The target, dihydroneopterin aldolase from Bacteroidota: MLTVHLKAIRCIAHHGIFTEEKILGNEYEVDIYIQCTTKTGIIQHLSETIDYATVYQLLQERMKKPTPLLETIASDFSYMILQHFPLANSIRFSIHKMHPPIEGLVGQVGVIFELDRSQLNH

The starting design, a 65-residue minibinder: MTERERREYRRLFKKFQKYKKAIKEGTFTSEDRQELRKIFKEFYELFGREPEEELDEELDEFLNA

Here is the predicted structure of the unmutated complex.
Amino acid sequence: MLTVHLKAIRCIAHHGIFTEEKILGNEYEVDIYIQCTTKTGIIQHLSETIDYATVYQLLQERMKKPTPLLETIASDFSYMILQHFPLANSIRFSIHKMHPPIEGLVGQVGVIFELDRSQLNH
Amino acid sequence: MTERERREYRRLFKKFQKYKKAIKEGTFTSEDRQELRKIFKEFYELFGREPEEELDEELDEFLNA
């Protein structure tokens, strides 16, 4: 069993519902963990794993589409990844807004979404 | 975005936070409004975007939020 991960990805995007977010955007931190099925033995070929460069490209494309809710981003990206990579059995997707426009809040806000391949059948 | 553009984003965001603090504290001046307008314009330039409305209207929406 193999887990491919992209950790602490920083990107700037215009998600959220506040006027300042539409103009300034915000900085986001994304963590992605993709569990996949592998053959027994040494993994030697890209076709035997999840290409994290493609995952990153797909993330960049998703983050270009302004979206009101982080929950929407987390869920629709997770479905897209499992559909795009047949080897992927599950995904854990984490996204945090680095500068939440919430008065008095010092810290970050975000969501974690988990999806298993068995949940794709509907 | 390039690393250069990300540094510029963080620079602009830090300036913006000074004015957001001034608004909260009730010390925001007409000179501050002029500077914030320039900051909003610089954000649009950084992202390669155009404002949907005049910048003064967007400033008013932000200040009244």
């Amino acid at each position: 069993m193999l887990t491919v991960h992209l950790k602490a990805i920083r990107c700037i995007a215009h998600h959220g519902i506040f006027t300042e977010e539409k103009i300034l955007g915000n900085e986001y931190e994304v963590d992605i963990y993709i569990q996949c099925t592998t053959k027994t033995g040494i993994i030697q070929h890209l076709s035997e794993t999840i290409d994290y460069a493609t995952v990153y490209q797909l993330l960049q494309e998703r983050m270009k589409k302004p979206t009101p809710l982080l929950e929407t981003i987390a869920s629709d990206f997770s479905y897209m990844i499992l559909q795009h990579f047949p080897l992927a059995n599950s995904i854990r997707f984490s996204i945090h807004k680095m500068h939440p426009p919430i008065e008095g809040l010092v810290g970050q806000v975000g969501v974690i979404f988990e999806l298993d391949r068995s949940q794709l059948n509907h | 975005m390039t690393e250069r553009e990300r540094r510029e984003y963080r620079r602009l965001f830090k300036k913006f936070q000074k004015y957001k603090k001034a608004i909260k504290e009730g010390t925001f001046t007409s000179e501050d409004r002029q500077e914030l307008r320039k900051i909003f314009k610089e954000f649009y330039e950084l992202f390669g975007r155009e404002p949907e409305e005049e910048l003064d209207e967007e400033l008013d929406e932000f200040l009244n939020a």

The site centred on a target helix bearing Thr19, Glu20, Ile23 and Leu24, with strand residues including Ile12 and loop residues His14, His99 and Glu103. All structures and outcomes here were computed, and none was measured.

The first mutant put isoleucine in place of Met1, which lay against target Ile12, and histidine in place of Phe62, which rested on target Glu20. It came out far behind the starting design in the prediction. No reliable pose emerged to show which replacement mattered.

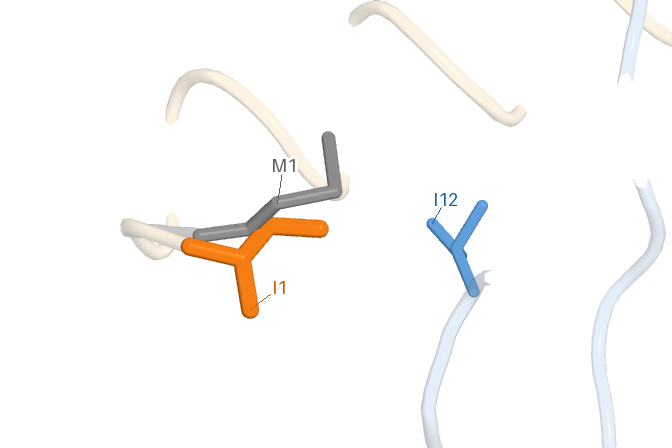
Isoleucine (orange) in place of binder Met1 (gray), overlaid on the earlier pose beside target Ile12 (blue). The close-ups each come from a single predicted structure, whose polar contacts are dashed; a bond that most other predictions lack is treated as absent in the text.

Serine in place of Phe13, which touched target Leu24 and His99, came with lysine in place of Glu58, which grazed target Ile23. By the score, this mutant was inferior to the unchanged parent sequence. Its placement was uncertain, though serine was probably too small to cover the ring's surface.

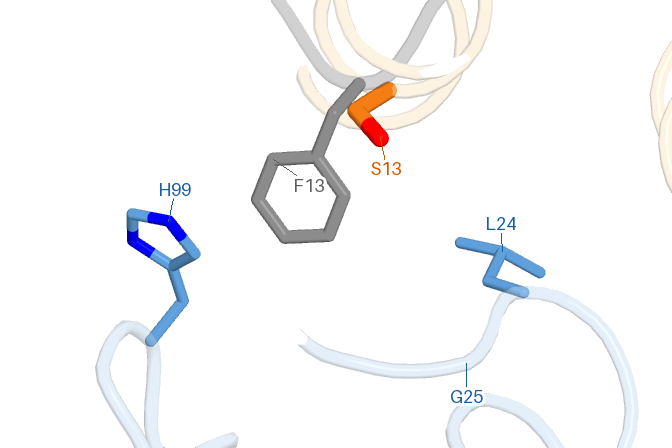
Serine in place of binder Phe13, with target Leu24, Gly25 and His99.

Next came tryptophan in place of Tyr9 and aspartate in place of Glu58. The tyrosine had contacted target Ile12 and Asn26 and hydrogen-bonded to the backbone from Leu24 to Asn26. The pair came out ahead in the prediction and became the parent sequence. Binder Trp9 kept only the Leu24 hydrogen bond but spread onto target Gly25 and His99, while Asp58 settled against target Ile23. Broader packing may have outweighed the losses, which included binder Arg49's hydrogen bond to target His14.

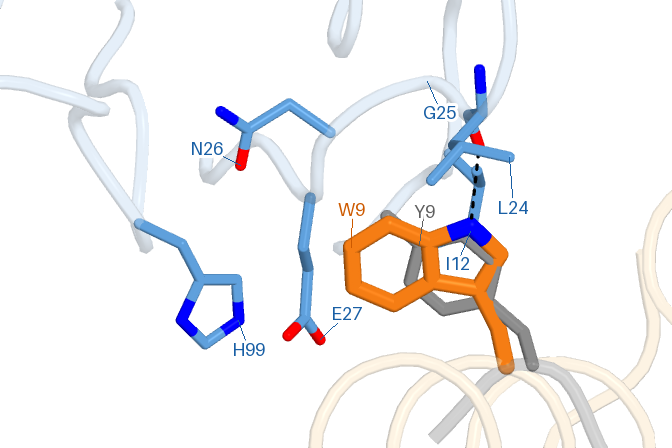
Tryptophan in place of binder Tyr9, with target Ile12, Leu24, Gly25, Asn26 and His99.

Tyrosine in place of Lys20, a salt-bridge partner of target Glu20, accompanied isoleucine in place of Phe40, which covered target Ile23 and Leu24. The prediction put this mutant far behind. Tyrosine only brushed Glu20 and isoleucine missed Leu24, suggesting costs in both charge pairing and nonpolar burial.

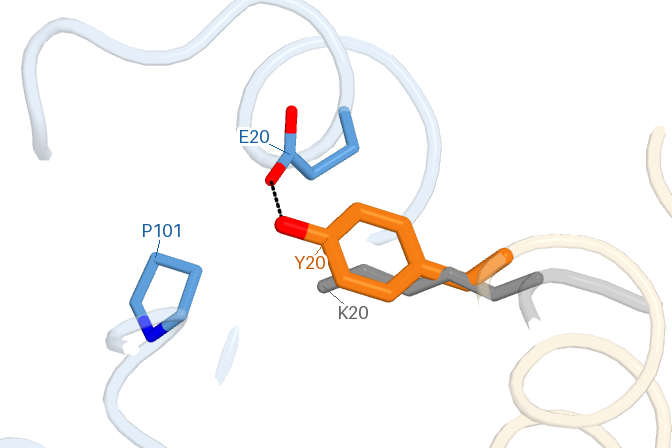
Tyrosine in place of binder Lys20, with target Glu20 and Pro101.

Another mutant carried arginine in place of Phe13, tyrosine in place of both Phe47 and Phe62, and aspartate in place of Glu52, which had no steady contact. Phe13 had touched target His99, Phe62 target Glu20, and Phe47 target Ile12, His14 and Leu24. The combination was inferior by the score. Arg13 gained a salt bridge to target Glu20, and Tyr47 a hydrogen bond to target Leu24's backbone. These bonds may not have repaid the cost of stripping water from polar groups.

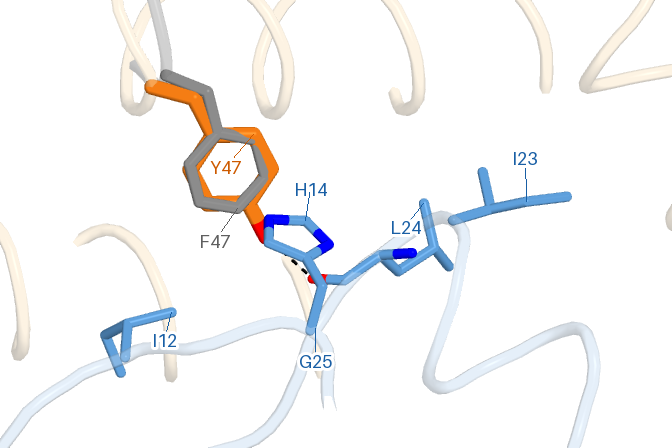
Tyrosine in place of binder Phe47, with target Ile12, His14 and Leu24.

Tyrosine in place of Phe47 was then paired with histidine in place of Phe43, a neighbour of target Leu24. This mutant fell far behind in the prediction. It had no dependable pose, perhaps because more polar rings suited the leucine poorly.

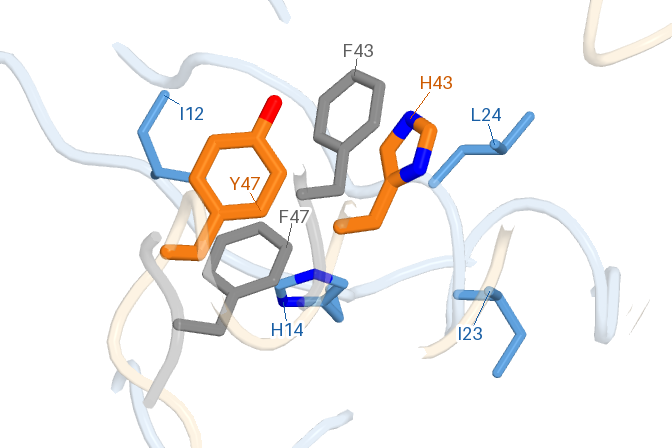
Tyrosine and histidine in place of binder Phe47 and Phe43, with target Ile12, His14, Ile23 and Leu24.

Methionine went in place of Arg6, which lay against target Arg10 and Ile12, and tyrosine in place of Phe62, on target Glu20. Superior by the score, this became the parent sequence. Met6 added target Cys11 to the old contacts, while Tyr62 stayed on Glu20. An uncharged, flexible chain plausibly fitted better beside the target's arginine and isoleucine, although neither replacement was tested alone.

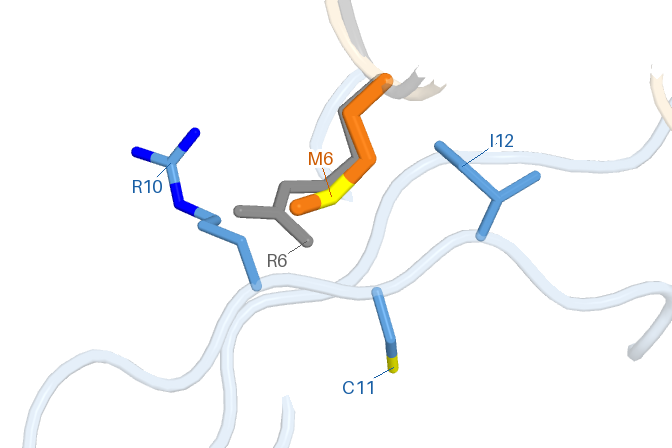
Methionine in place of binder Arg6, with target Arg10, Cys11 and Ile12.

Isoleucine was tried in place of both Phe13, on target His99, and Lys20, paired with target Glu20. The result was far inferior by the score and could not be placed reliably. Losing the flat ring, the positive charge or both could explain this.

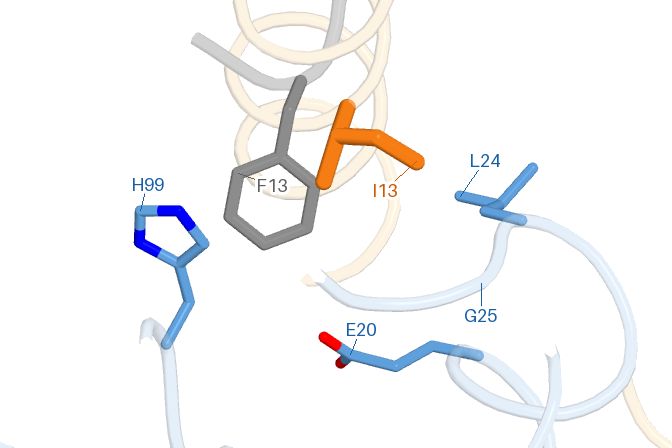
Isoleucine in place of binder Phe13, overlaid on the earlier pose with target Glu20, Leu24 and His99.

Leucine in place of Trp9, which spanned target Ile12 and His99, came with asparagine in place of Lys24 and isoleucine in place of both Asp58 and Glu61. Those three had contacted target Glu103, Ile23 and Thr19, respectively. The mutant came out far behind in the prediction. With no trustworthy pose, the loss of tryptophan's broad surface was only one possible cause.

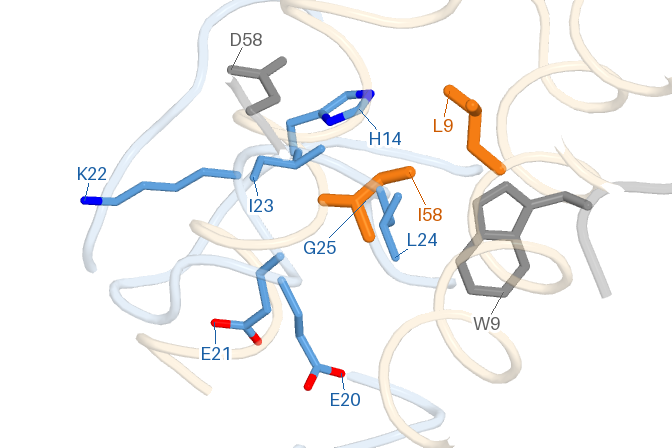
Leucine and isoleucine in place of binder Trp9 and Asp58, overlaid on the earlier pose with target His14 and Glu20 through Gly25.

Arginine went in place of both Lys24, salt-bridged to target Glu103, and Lys41, which lacked a steady contact. The score was about level, and the parent sequence stayed. Arg24 preserved the bridge, as might be expected with the charge unchanged.

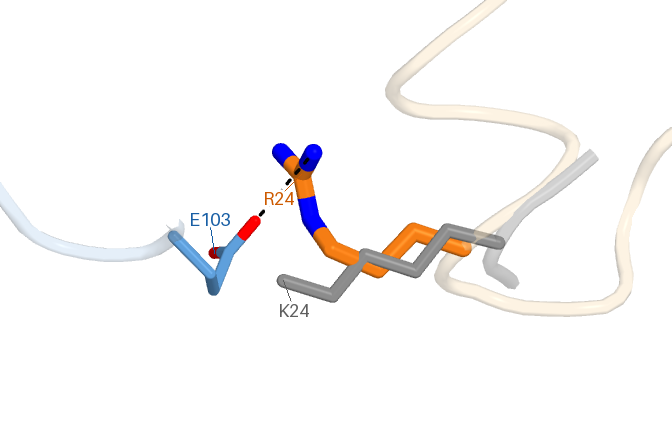
Arginine in place of binder Lys24, with target Glu103.

Leucine was introduced in place of both Phe16, which lay across target Glu20 and Leu24, and Ala65, which skimmed target Thr19. This mutant came out behind in the prediction. Leu16 reached only target Leu24 and Leu65 made no lasting contact, so reduced coverage of the target helix was a likely cause.

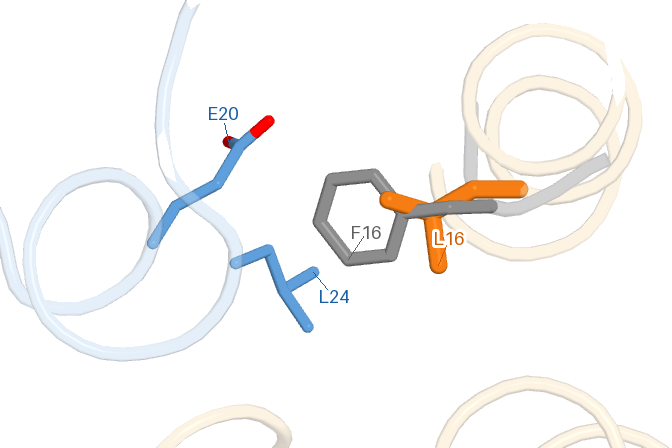
Leucine in place of binder Phe16, with target Glu20 and Leu24.

Asparagine in place of Gln17, which had no steady partner, joined glutamine in place of Phe47, then touching target His14 and Leu24. By the score, the pair was inferior. Gln47 hydrogen-bonded to target His14 and the Leu24 backbone, apparently a poor exchange for aromatic packing.

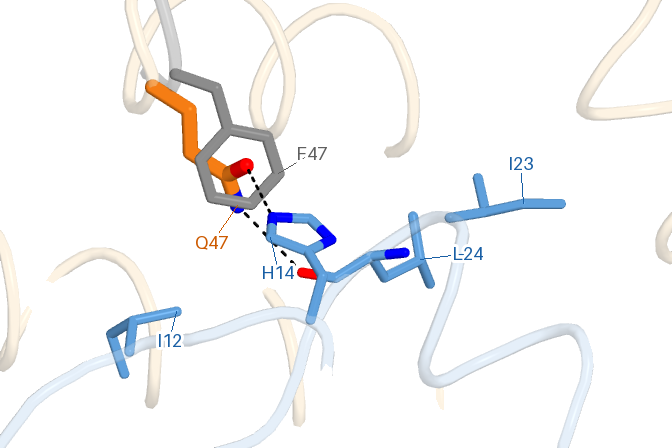
Glutamine in place of binder Phe47, with target Ile12, His14, Ile23 and Leu24.

Serine in place of Lys24, the partner of target Glu103, came with valine in place of Phe43, on target Leu24. The prediction was roughly a tie, and neither was kept. The salt bridge vanished, but Val43 still touched Leu24 and nearby contacts rearranged. The bridge therefore seemed dispensable, unless repacking masked its loss.

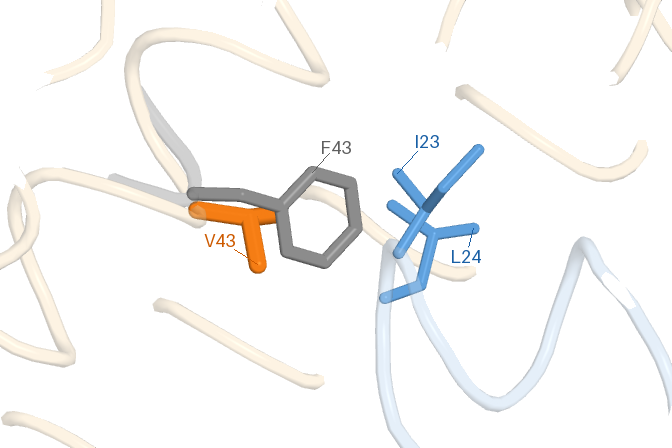
Valine in place of binder Phe43, with target Ile23 and Leu24.

Tyrosine in place of Phe13, on target His99, was combined with leucine in place of both binder Ile23 and Glu61, and serine in place of Ala65. Binder Ile23 had no steady contact, while Glu61 met target Thr19 and Ala65 grazed it. This mutant came out ahead in the prediction and became the parent sequence. Tyr13 retained target His99 and added a hydrogen bond to target Glu20. Leu61 and Ser65 both rested on target Thr19, and binder Leu23 remained unengaged. Adding a bond without surrendering the ring may have helped, as may the packing around Thr19.

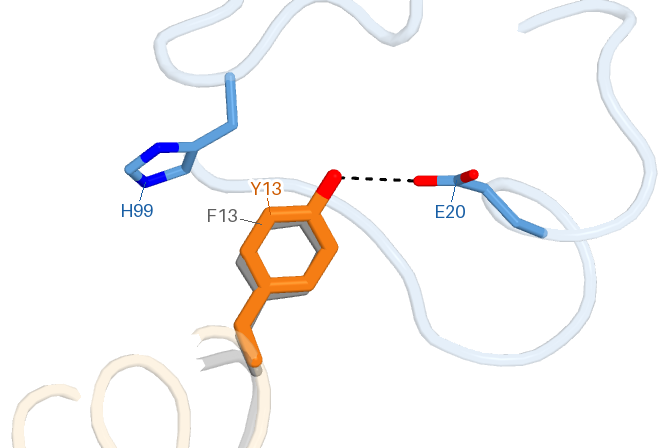
Tyrosine in place of binder Phe13, with target Glu20 and His99.

Methionine in place of Trp9, still spanning target Ile12 and His99, accompanied tryptophan in place of Phe40, over target Ile23 and Leu24. The mutant was far inferior by the score, and its pose was unresolved. Methionine lacked tryptophan's ring and hydrogen-bond donor, and Trp40 may have been too bulky.

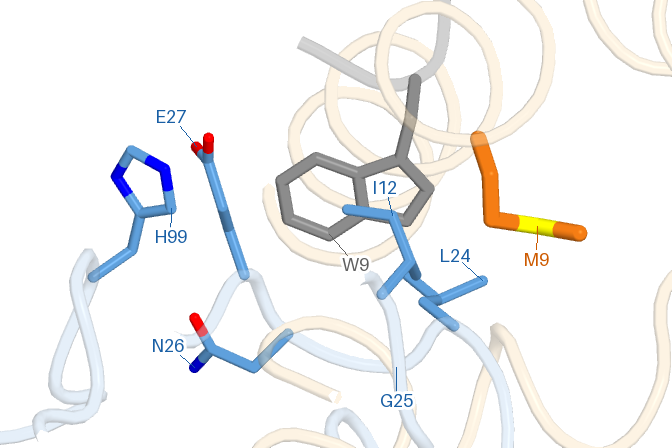
Methionine in place of binder Trp9, overlaid on the earlier pose with target Ile12, Leu24, Asn26 and His99.

Serine went in place of Asp58, against target Ile23, and glutamate in place of Tyr62, against target Glu20. The prediction left this pair far behind. Ser58 kept its contact, but Glu62, despite a backbone hydrogen bond, brought negative charge close to target Glu20, and binder Leu61 lost target Thr19. Repulsion was a plausible cause.

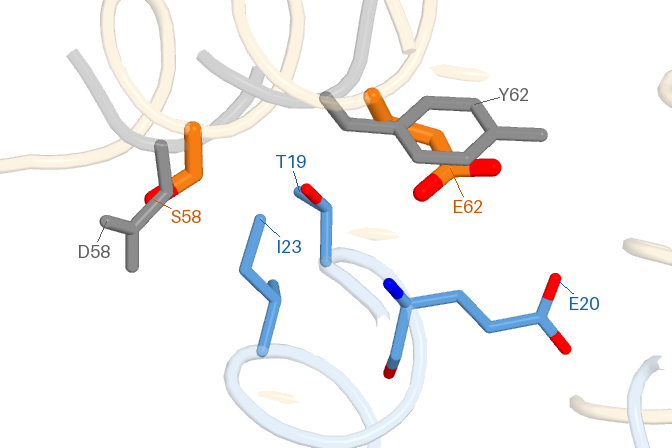
Glutamate and serine in place of binder Tyr62 and Asp58, with target Thr19, Glu20 and Ile23.

The best design carried Met6, Trp9, Tyr13, Leu23, Asp58, Leu61, Tyr62 and Ser65, and came out far ahead of the start, with a confidently predicted interface: MTEREMREWRRLYKKFQKYKKALKEGTFTSEDRQELRKIFKEFYELFGREPEEELDEDLDLYLNS

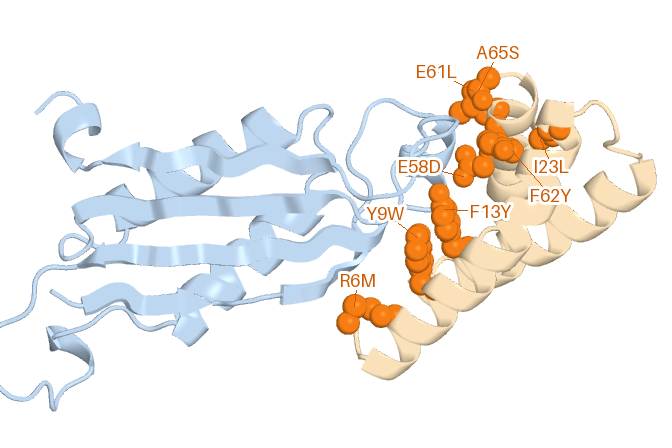
The final complex, with the target pale blue, the binder pale orange and side chains that differ from the start as orange spheres.

Since replacements always came in groups, the preferences at single positions remained inferences. The predictions favored methionine at binder position 6 and tryptophan at 9 around target Ile12, and an aromatic ring at 13 against target His99. They favored nonpolar cover for target Leu24, using phenylalanine at binder positions 16, 40 and 47, with either phenylalanine or valine at 43. Target Glu20 was best served by binder Lys20, the hydroxyl of Tyr13 and an uncharged ring at 62, while binder Asp58, Leu61 and Ser65 covered target Ile23 and Thr19. The predictions argued against removing the rings at 9, 13 or 16, making 43 or 47 more polar, resizing 40, and placing an acid at 62 beside the target's glutamate.